Shaping an antibody against an inhibitor I9 domain

A lone arginine stands among the acidic side chains of this binding site. The target is an inhibitor I9 domain-containing protein from Rhizobiaceae, and the binder is an antibody Fv.

Target: MKSLYYSIVVDETHLTQTNSIAEAASARGFEVRQVVSEIGAIFGCADQATLERLQQIPGVEEIRPCEDFQLPTFDPSTPQ

Starting antibody: VH: QVQLVQSGAEVKKPGSSVKVSCKTSGGSFSSYGYNWVRQAPGQGPEWMGRVILIFDTTNYAQKFQGRITITADKSTSTAYMELSSLTSEDTAIYYCARTLRLFSISKLAYWGQGTLVTVSS VL: QSVLTQPPSASGTPGQRVTISCSGSSSNIRFLAVNWYQHLPGTAPKLLMSSNRPSPSGVPARFSGSKSGTSASLAISGLRSEDEADYYCASYDSSLRADVFGGGTKLTVL

The predicted pose of the binder on its target:
């Protein structure tokens, strides 16, 4: 299945754990591409089954498609 | 405490444009997302678009693409929304709203008081 | 017209529990956050809930949110007259690439 790019938003109380949350997301099938711990952002690729698993990670506030802002290496027509 | 103060009510003729301002006080301006949401009489809110200052990006709802412009002026801590080619269907209360956190795009925690725009012939 | 569907009205008596539903799809509520807003006439909207967490601006514990599949609910226990307001659910929609709102629910406290 072609995955889309998503951003994981880490809540304010877990900002210092952003890298650990990225690891937990990776363990659940999220293909981590970039972590910006200063703002609690984790960017990567996922399919729908992975999204369901990610919603339950402690400290994950929001998961959104990256289509609203283009990452330098992101190409929505081609999987990375 | 963060406050968003919008420009006053406007009455416009069909075919004209409106530009609504949204001045921010009580917090940092340049790092947040500023969204524009309108609510027409008898309808639910309708998201129009946003500027995300930390990423220097704008996004518009497809319905408004081509006639909406959302900008920001960091020196005055003011966001703007301009809507052109107005029709009577654009009569609504227009709100600006700031996100709760720097990256929390969909959580509109701080809202302006609203600006009534009436489009009548 | 609304991408998210809410009942247009709800009611209860003081002290009762009321739920307000919000029906969406797999392009929004199923996989993405749901937010709830309270709108009192003549005031700015207030963010009540982000997913199942109350807003940090102070929301009474009697407000709670949940979601299951493509639907979400806002529950208000111990209903009070000051809870009479319009309530909106909202989510991001990945197909439209836009934030979407429900049509709103007018809550009346009898």
């Amino acid at each position: 299945m072609k995955s889309l790019y998503y951003s994981i938003v880490v809540d304010e109380t877990h900002l210092t754990q952003t890298n650990s949350i990225a690891e937990a997301a990776s363990a659940r099938g999220f293909e981590v591409r970039q972590v910006v711990s200063e703002i609690g952002a984790i960017f990567g690729c996922a399919d729908q089954a992975t999204l369901e698993r990610l919603q339950q990670i402690p400290g994950v506030e929001e998961i959104r498609p990256c289509e609203d802002f283009q990452l330098p290496t992101f190409d929505p027509s081609t999987p990375q | 405490q963060v406050q968003l103060v919008q420009s006053g009510a406007e009455v416009k003729k069909p075919g004209s444009s409106v530009k609504v301002s949204c001045k921010t006080s009580g917090g940092s301006f340049s790092s947040y997302g500023y969204n524009w949401v309108r609510q027409a009489p008898g309808q639910g809110p309708e998201w129009m678009g946003r500027v995300i200052l930390i990423f220097d990006t704008t996004n518009y709802a497809q319905k408004f693409q081509g006639r909406i412009t959302i900008t920001a002026d960091k020196s005055t801590s003011t966001a703007y929304m301009e809507l052109s080619s107005l029709t009577s269907e654009d009569t609504a209360i227009y709100y600006c709203a700031r996100t709760l956190r720097l990256f929390s795009i969909s959580k509109l925690a701080y809202w302006g008081q609203g600006t009534l725009v009436t489009v009548s012939s | 017209q609304s991408v998210l569907t809410q009942p247009p009205s709800a009611s209860g008596t003081p002290g009762q529990r009321v739920t307000i539903s919000c029906s969406g799809s797999s392009s929004n509520i199923r996989f993405l956050a749901v937010n709830w807003y309270q709108h009192l006439p003549g005031t700015a909207p207030k963010l009540l809930m982000s997913s199942n967490r109350p807003s940090p601006s102070g929301v009474p514990a009697r407000f709670s949110g949940s979601k299951s599949g493509t639907s979400a609910s806002l529950a208000i226990s111990g209903l009070r007259s000051e809870d009479e307001a319009d309530y909106y659910c909202a989510s991001y929609d990945s197909s439209l690439r836009a934030d979407v709102f429900g049509g709103g629910t007018k809550l009346t406290v009898l």

All structures and binding outcomes here are computed predictions, and none has been measured. Numbering runs sequentially along each chain. Each variant is built on the parent, the best design so far, and compared with it.

What follows from light-chain Arg53→Tyr + Arg97→Phe, when the former forms a salt bridge with target Asp11 and the latter rests on target Glu67?

Result: A predicted loss. No reliable binding pose emerges, so contacts cannot explain it.

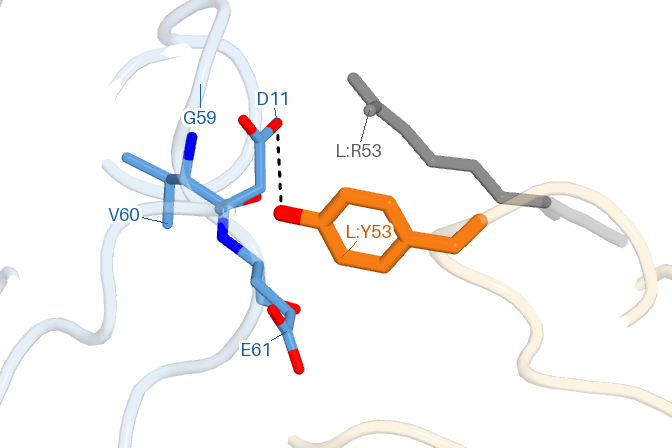
Light-chain Arg53→Tyr near target Asp11 and Glu61, with the old side chain gray, the new one orange and target residues blue. Here and below, any dashes link polar atoms that lie close in one sampled model; the text goes by what most predictions agree on, which may be fewer bonds.

Heavy-chain Arg101 bonds to target Glu61 and the Val10 backbone, while heavy-chain Phe103 covers a hydrophobic target patch including Val9, Ile39, Ala41 and Phe43. How does Arg101→Met + Phe103→Tyr fare?

Result: It ranks about level. Methionine lies against target Asp11, Glu12 and Leu15, and tyrosine adds a hydrogen bond to target Ser7, perhaps offsetting the lost bonds.

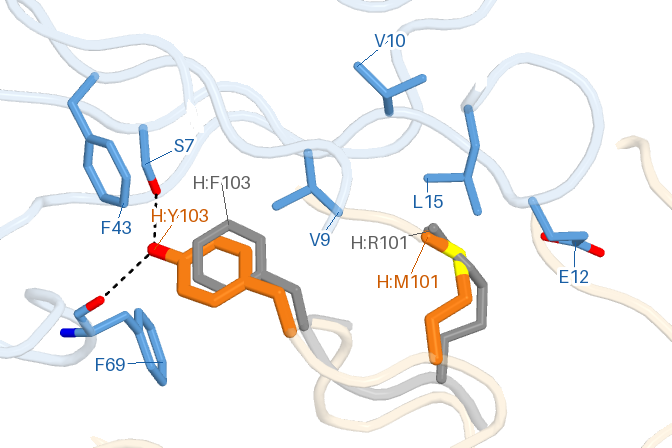
Heavy-chain Arg101→Met + Phe103→Tyr with target Ser7, Val10 and Leu15.

What if heavy-chain Phe103→Tyr, on that patch, comes with light-chain Asp99→Pro, replacing a salt-bridge partner of target Arg64?

Result: The variant ranks lower, with no dependable pose. Proline may strain its loop, but it is not tested alone.

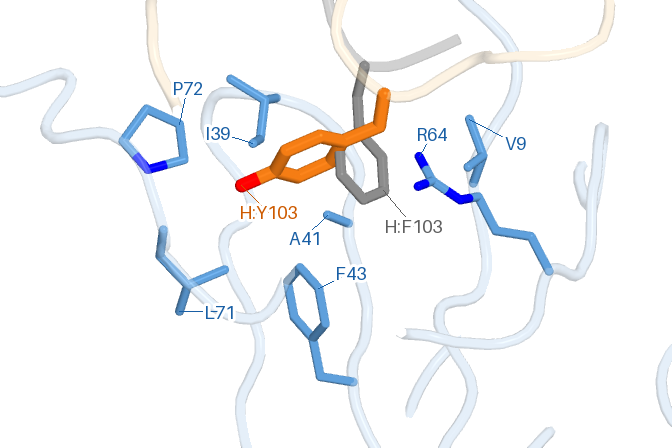
Heavy-chain Phe103→Tyr among target Val9, Ile39 and Phe43.

Light-chain Leu32 touches target Pro65, and light-chain Tyr92 contacts target Arg64, Pro65 and Asp68. What does Leu32→Gly + Tyr92→Val do?

Result: A large predicted gain makes this the parent. Valine keeps target Arg64 and Pro65, the pose shifts, and the backbones of light-chain Phe31 and Ala33 bond to target Ile63 and Glu62. Smaller side chains may let the loop settle closer.

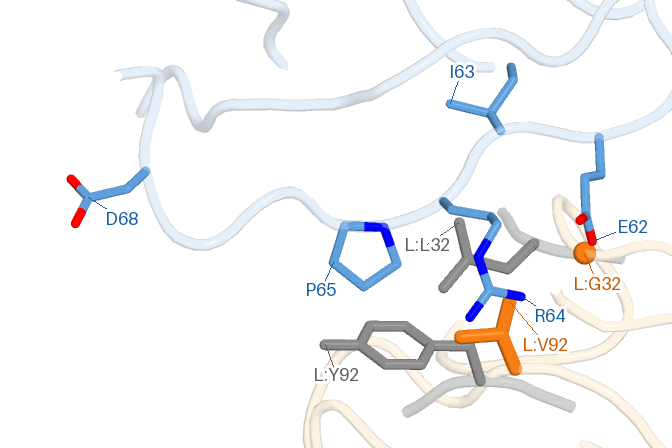
Light-chain Leu32→Gly + Tyr92→Val beside target Glu62, Ile63, Arg64 and Pro65.

How about heavy-chain Phe103→Met + light-chain Val92→Tyr, changing the residues on the hydrophobic patch and on target Arg64 and Pro65?

Result: The pair is expected to enhance affinity and is carried forward. In a shifted pose, methionine contacts target Val9, Ile39, Ala41 and Phe69, and tyrosine hydrogen-bonds to target Asp68 again. Methionine's flexibility may suit the patch, and valine appears dispensable.

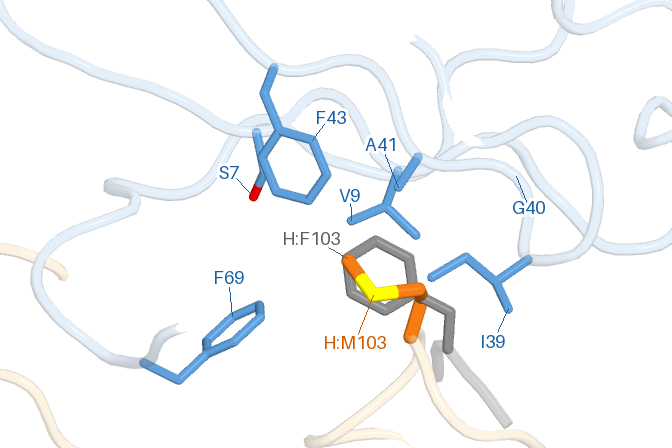
Heavy-chain Phe103→Met with target Val9, Ile39, Ala41 and Phe69.

Light-chain Phe31 lies along the target helix at Gln48, Leu51, Glu52 and Gln55, and light-chain Arg53 bonds to target Asp11 and Thr13. Where does Phe31→Gly + Arg53→Phe rank?

Result: Lower. Glycine offers only a backbone bond to target Gln55, and the new phenylalanine simply leans on target Asp11. Lost helix packing is a plausible cause.

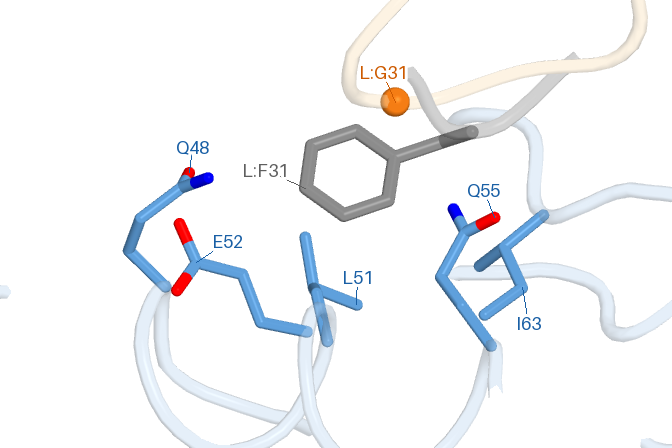
Light-chain Phe31→Gly beside target Leu51, Glu52 and Gln55.

Heavy-chain Asp56 has no lasting contact, heavy-chain Arg101 bonds to target Val10, Ile39 and Glu61, and light-chain Arg30 pairs with target Glu52. What of heavy-chain Asp56→Asn + Arg101→Tyr + light-chain Arg30→Glu?

Result: These substitutions are expected to reduce affinity. Tyrosine keeps the bond to target Val10 but loses the others, and the new glutamate probably repels target Glu52.

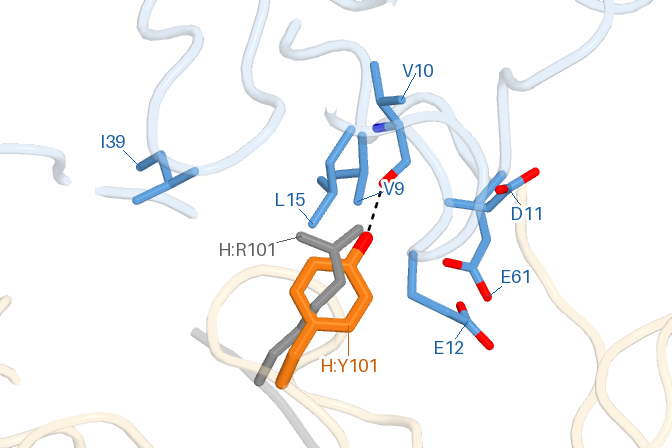
Heavy-chain Arg101→Tyr near target Val10, Ile39 and Glu61.

Heavy-chain Phe55 rests on target Phe69, Leu71 and Pro72, its neighbor Asp56 holds no contact, and light-chain Asp99 grazes target Arg64. How does heavy-chain Phe55→Tyr + Asp56→Ser + light-chain Asp99→Lys compare?

Result: It ranks far lower. Tyrosine retains only target Pro72, and neither serine nor lysine finds a partner. Reduced packing and positive charge near target Arg64 may both contribute.

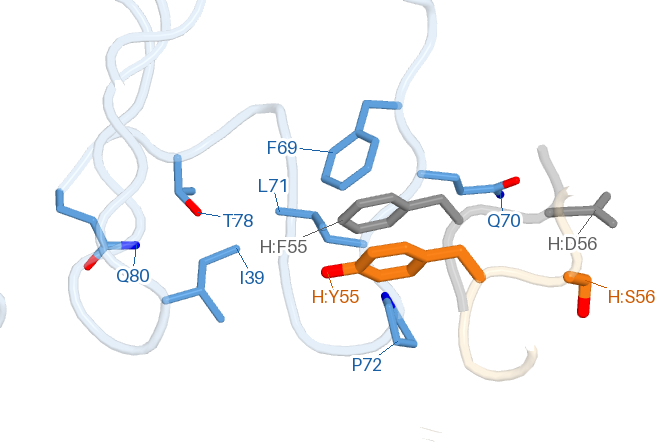
Heavy-chain Phe55→Tyr + Asp56→Ser with target Phe69, Leu71 and Pro72.

What happens with heavy-chain Arg101→Asn + light-chain Phe31→Ser + Tyr92→Ser, whose old residues engage the target's backbone, its helix, and its Arg64 and Asp68, respectively?

Result: A large predicted loss. Asparagine only brushes target Glu12, while the serines hydrogen-bond to target Gln55 and Arg64. Small polar residues seem unable to replace so much packing.

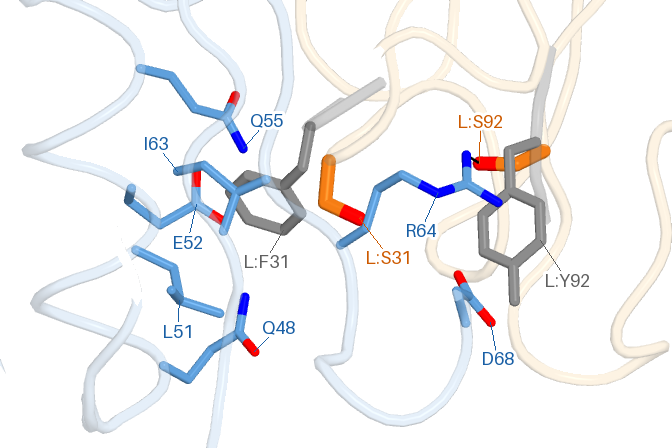
Light-chain Phe31→Ser + Tyr92→Ser near target Gln55, Arg64 and Asp68.

Heavy-chain Thr57 and Asn59 skim target Gln70 and Asp68, and light-chain Arg53 pairs with target Asp11. What comes of heavy-chain Thr57→Leu + Asn59→Val + light-chain Arg53→Asp?

Result: Predicted affinity is about unchanged, and the parent stays. Leucine and valine make little or no contact, while aspartate sits near target Asp11, Glu12 and Glu61. The contacts do not explain why this like charge is tolerated.

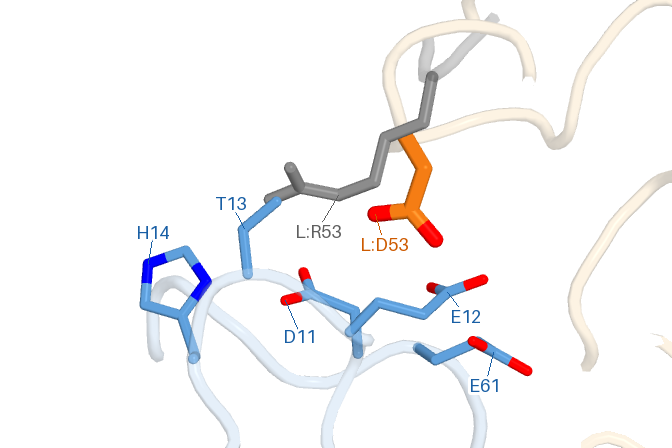
Light-chain Arg53→Asp beside target Asp11, Glu12 and Glu61.

Neither heavy-chain Tyr32 nor Leu108 touches the target consistently. What does Tyr32→His + Leu108→Phe bring?

Result: A predicted gain, and a new parent. Neither replacement makes a lasting contact, so the effect may be indirect, perhaps through loop shape.

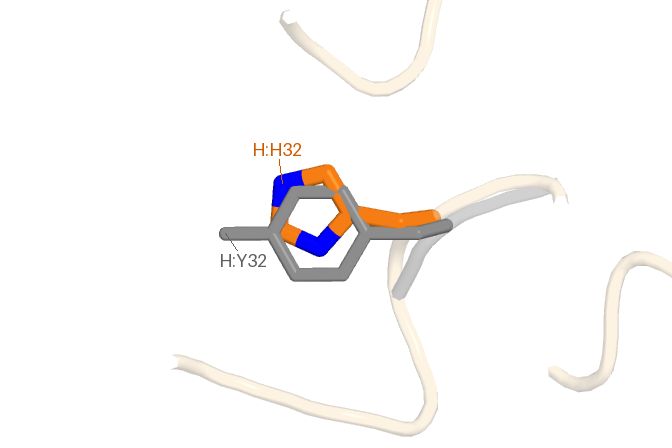
Heavy-chain Tyr32→His, with no target residue close enough to draw.

Heavy-chain Arg101 bonds to the backbone of target Val10 and Ile39, and the light-chain Ala33 backbone bonds to target Glu62. How does Arg101→Phe + Ala33→Ser do?

Result: It is expected to reduce affinity greatly. Phenylalanine touches target Glu12 and serine touches target Glu61, but those hydrogen bonds disappear, a likely cost.

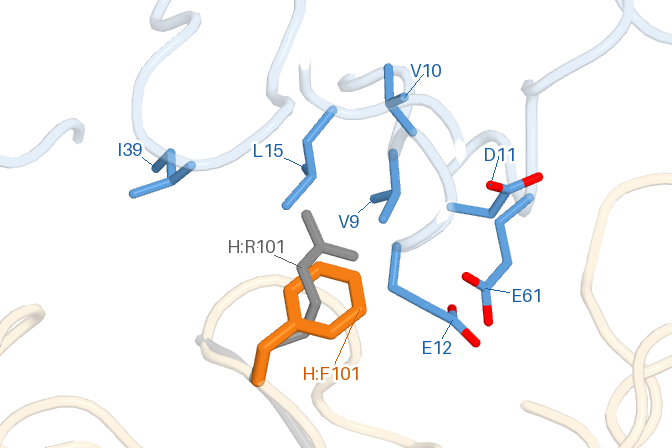
Heavy-chain Arg101→Phe with target Val10, Glu12 and Ile39.

Heavy-chain Lys107 forms salt bridges with target Glu12 and Glu61, while light-chain Tyr92 meets target Arg64 and Asp68. What about Lys107→Pro + Tyr92→Arg?

Result: The variant ranks far lower and yields no trustworthy pose. Proline cannot form salt bridges, and the new arginine may repel target Arg64.

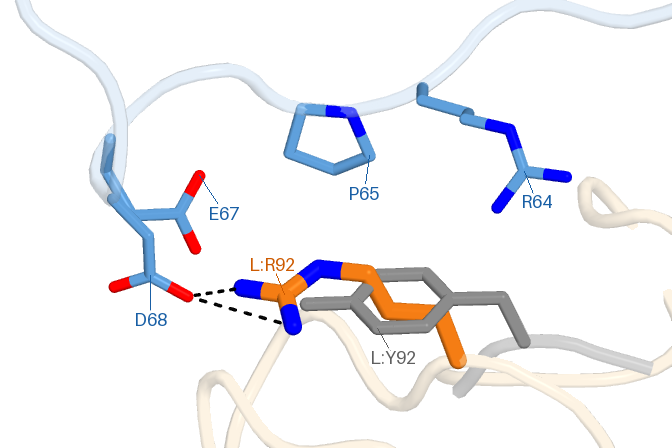
Light-chain Tyr92→Arg near target Arg64 and Asp68.

Heavy-chain Thr58 and light-chain Asp99 lack stable contacts in this parent, and light-chain Arg53 still pairs with target Asp11. Where does heavy-chain Thr58→Ile + light-chain Arg53→Leu + Asp99→Asn land?

Result: It ranks higher and becomes the parent. Leucine lies across target Asp11, Glu12 and Thr13, the other replacements stay unengaged, and heavy-chain Met103 gains contacts with target Phe43 and Arg64. Broader packing may outweigh the lost salt bridge.

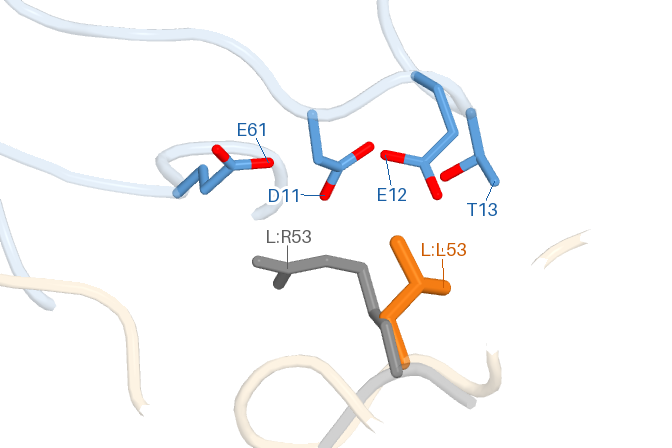
Light-chain Arg53→Leu beside target Asp11, Glu12 and Thr13.

Heavy-chain Arg101 holds the target backbone, while heavy-chain Ser104 bonds to target Glu61 and heavy-chain Ser106 grazes target Glu62. What follows from Arg101→Ser + Ser104→Ile + Ser106→Arg?

Result: A large predicted loss, with a shifted pose. Serine makes no lasting contact, isoleucine meets target Asp11 and Glu12, and arginine pairs with target Glu62 close to Arg64. Lost hydrogen bonds and repulsion probably outweigh the new salt bridge.

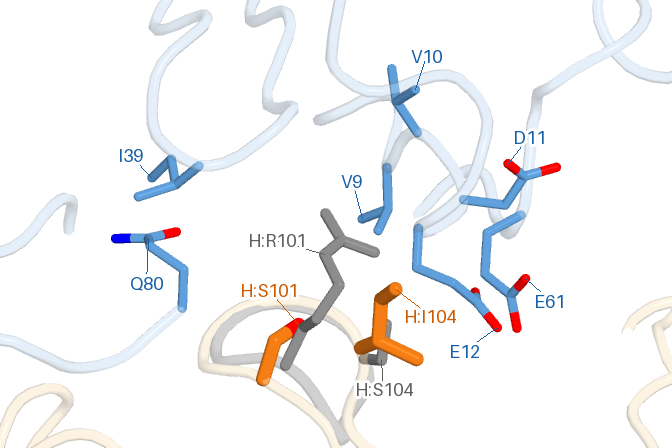
Heavy-chain Arg101→Ser + Ser104→Ile with target Val10, Glu12 and Glu61.

How does heavy-chain Lys107→Thr + light-chain Tyr92→Arg fare, given that the lysine bridges target Glu12 and Glu61 and the tyrosine rests on target Arg64?

Result: Predicted affinity falls sharply, and the pose is uncertain. Lost salt bridges, repulsion between arginines, or both could be responsible.

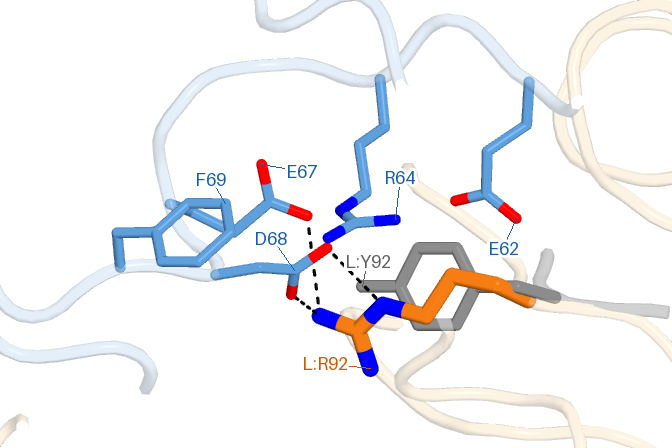
Light-chain Tyr92→Arg among target Glu62, Arg64 and Asp68.

And heavy-chain Lys107→Leu + light-chain Ala33→Thr, changing that same lysine and the alanine bonded to target Glu62?

Result: It ranks far lower, without a reliable pose. Every variant lacking this lysine suffers, suggesting that its charge matters, although it is never replaced alone.

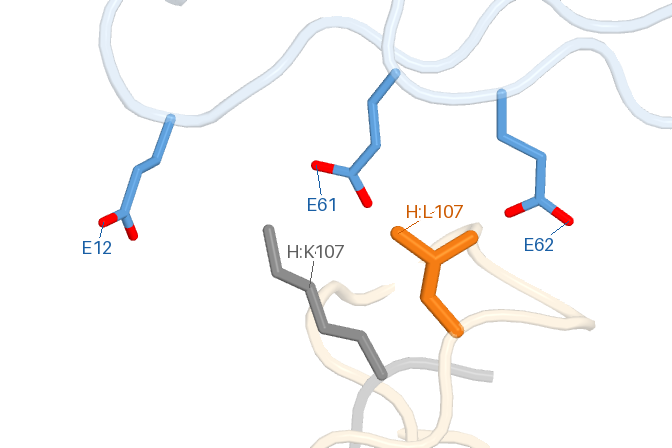
Heavy-chain Lys107→Leu near target Glu12, Glu61 and Glu62.

The best design carries heavy-chain Tyr32→His + Thr58→Ile + Phe103→Met + Leu108→Phe and light-chain Leu32→Gly + Arg53→Leu + Asp99→Asn. It ranks far higher than the start, with a confidently predicted interface.

Final antibody: VH: QVQLVQSGAEVKKPGSSVKVSCKTSGGSFSSHGYNWVRQAPGQGPEWMGRVILIFDTINYAQKFQGRITITADKSTSTAYMELSSLTSEDTAIYYCARTLRLMSISKFAYWGQGTLVTVSS VL: QSVLTQPPSASGTPGQRVTISCSGSSSNIRFGAVNWYQHLPGTAPKLLMSSNLPSPSGVPARFSGSKSGTSASLAISGLRSEDEADYYCASYDSSLRANVFGGGTKLTVL

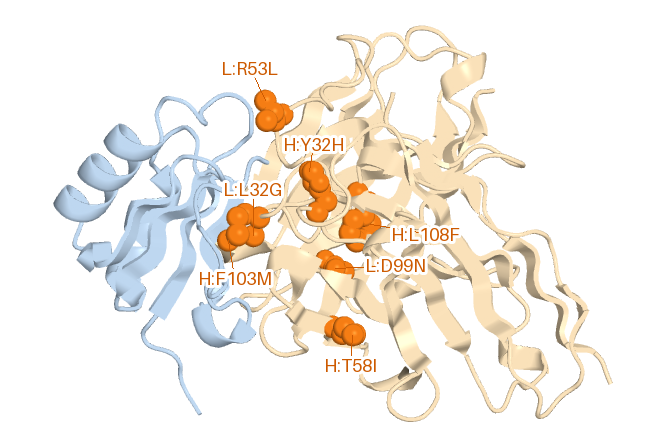
The final complex, with the target pale blue, the antibody pale orange and side chains that differ from the start as orange spheres.

What, then, does this target want? On the heavy chain, the predictions favor a hydrophobic side chain such as Met103 on the patch around target Val9 and Ile39, and a positive Lys107 between target Glu12 and Glu61. They also favor a long, flexible residue at heavy-chain 101, where arginine reaches the target backbone and methionine is tolerated in one pairing.

On the light chain, they favor positive Arg30 and aromatic Phe31 along the target helix, small Gly32 and Ala33 next to them, Leu53 on the loop around target Glu12, and tyrosine or valine at 92 against target Arg64. They disfavor added positive charge near target Arg64, an acid facing target Glu52, and stripping the aromatic ring from the helix contact. Because the substitutions all come in groups, each of these preferences remains an inference.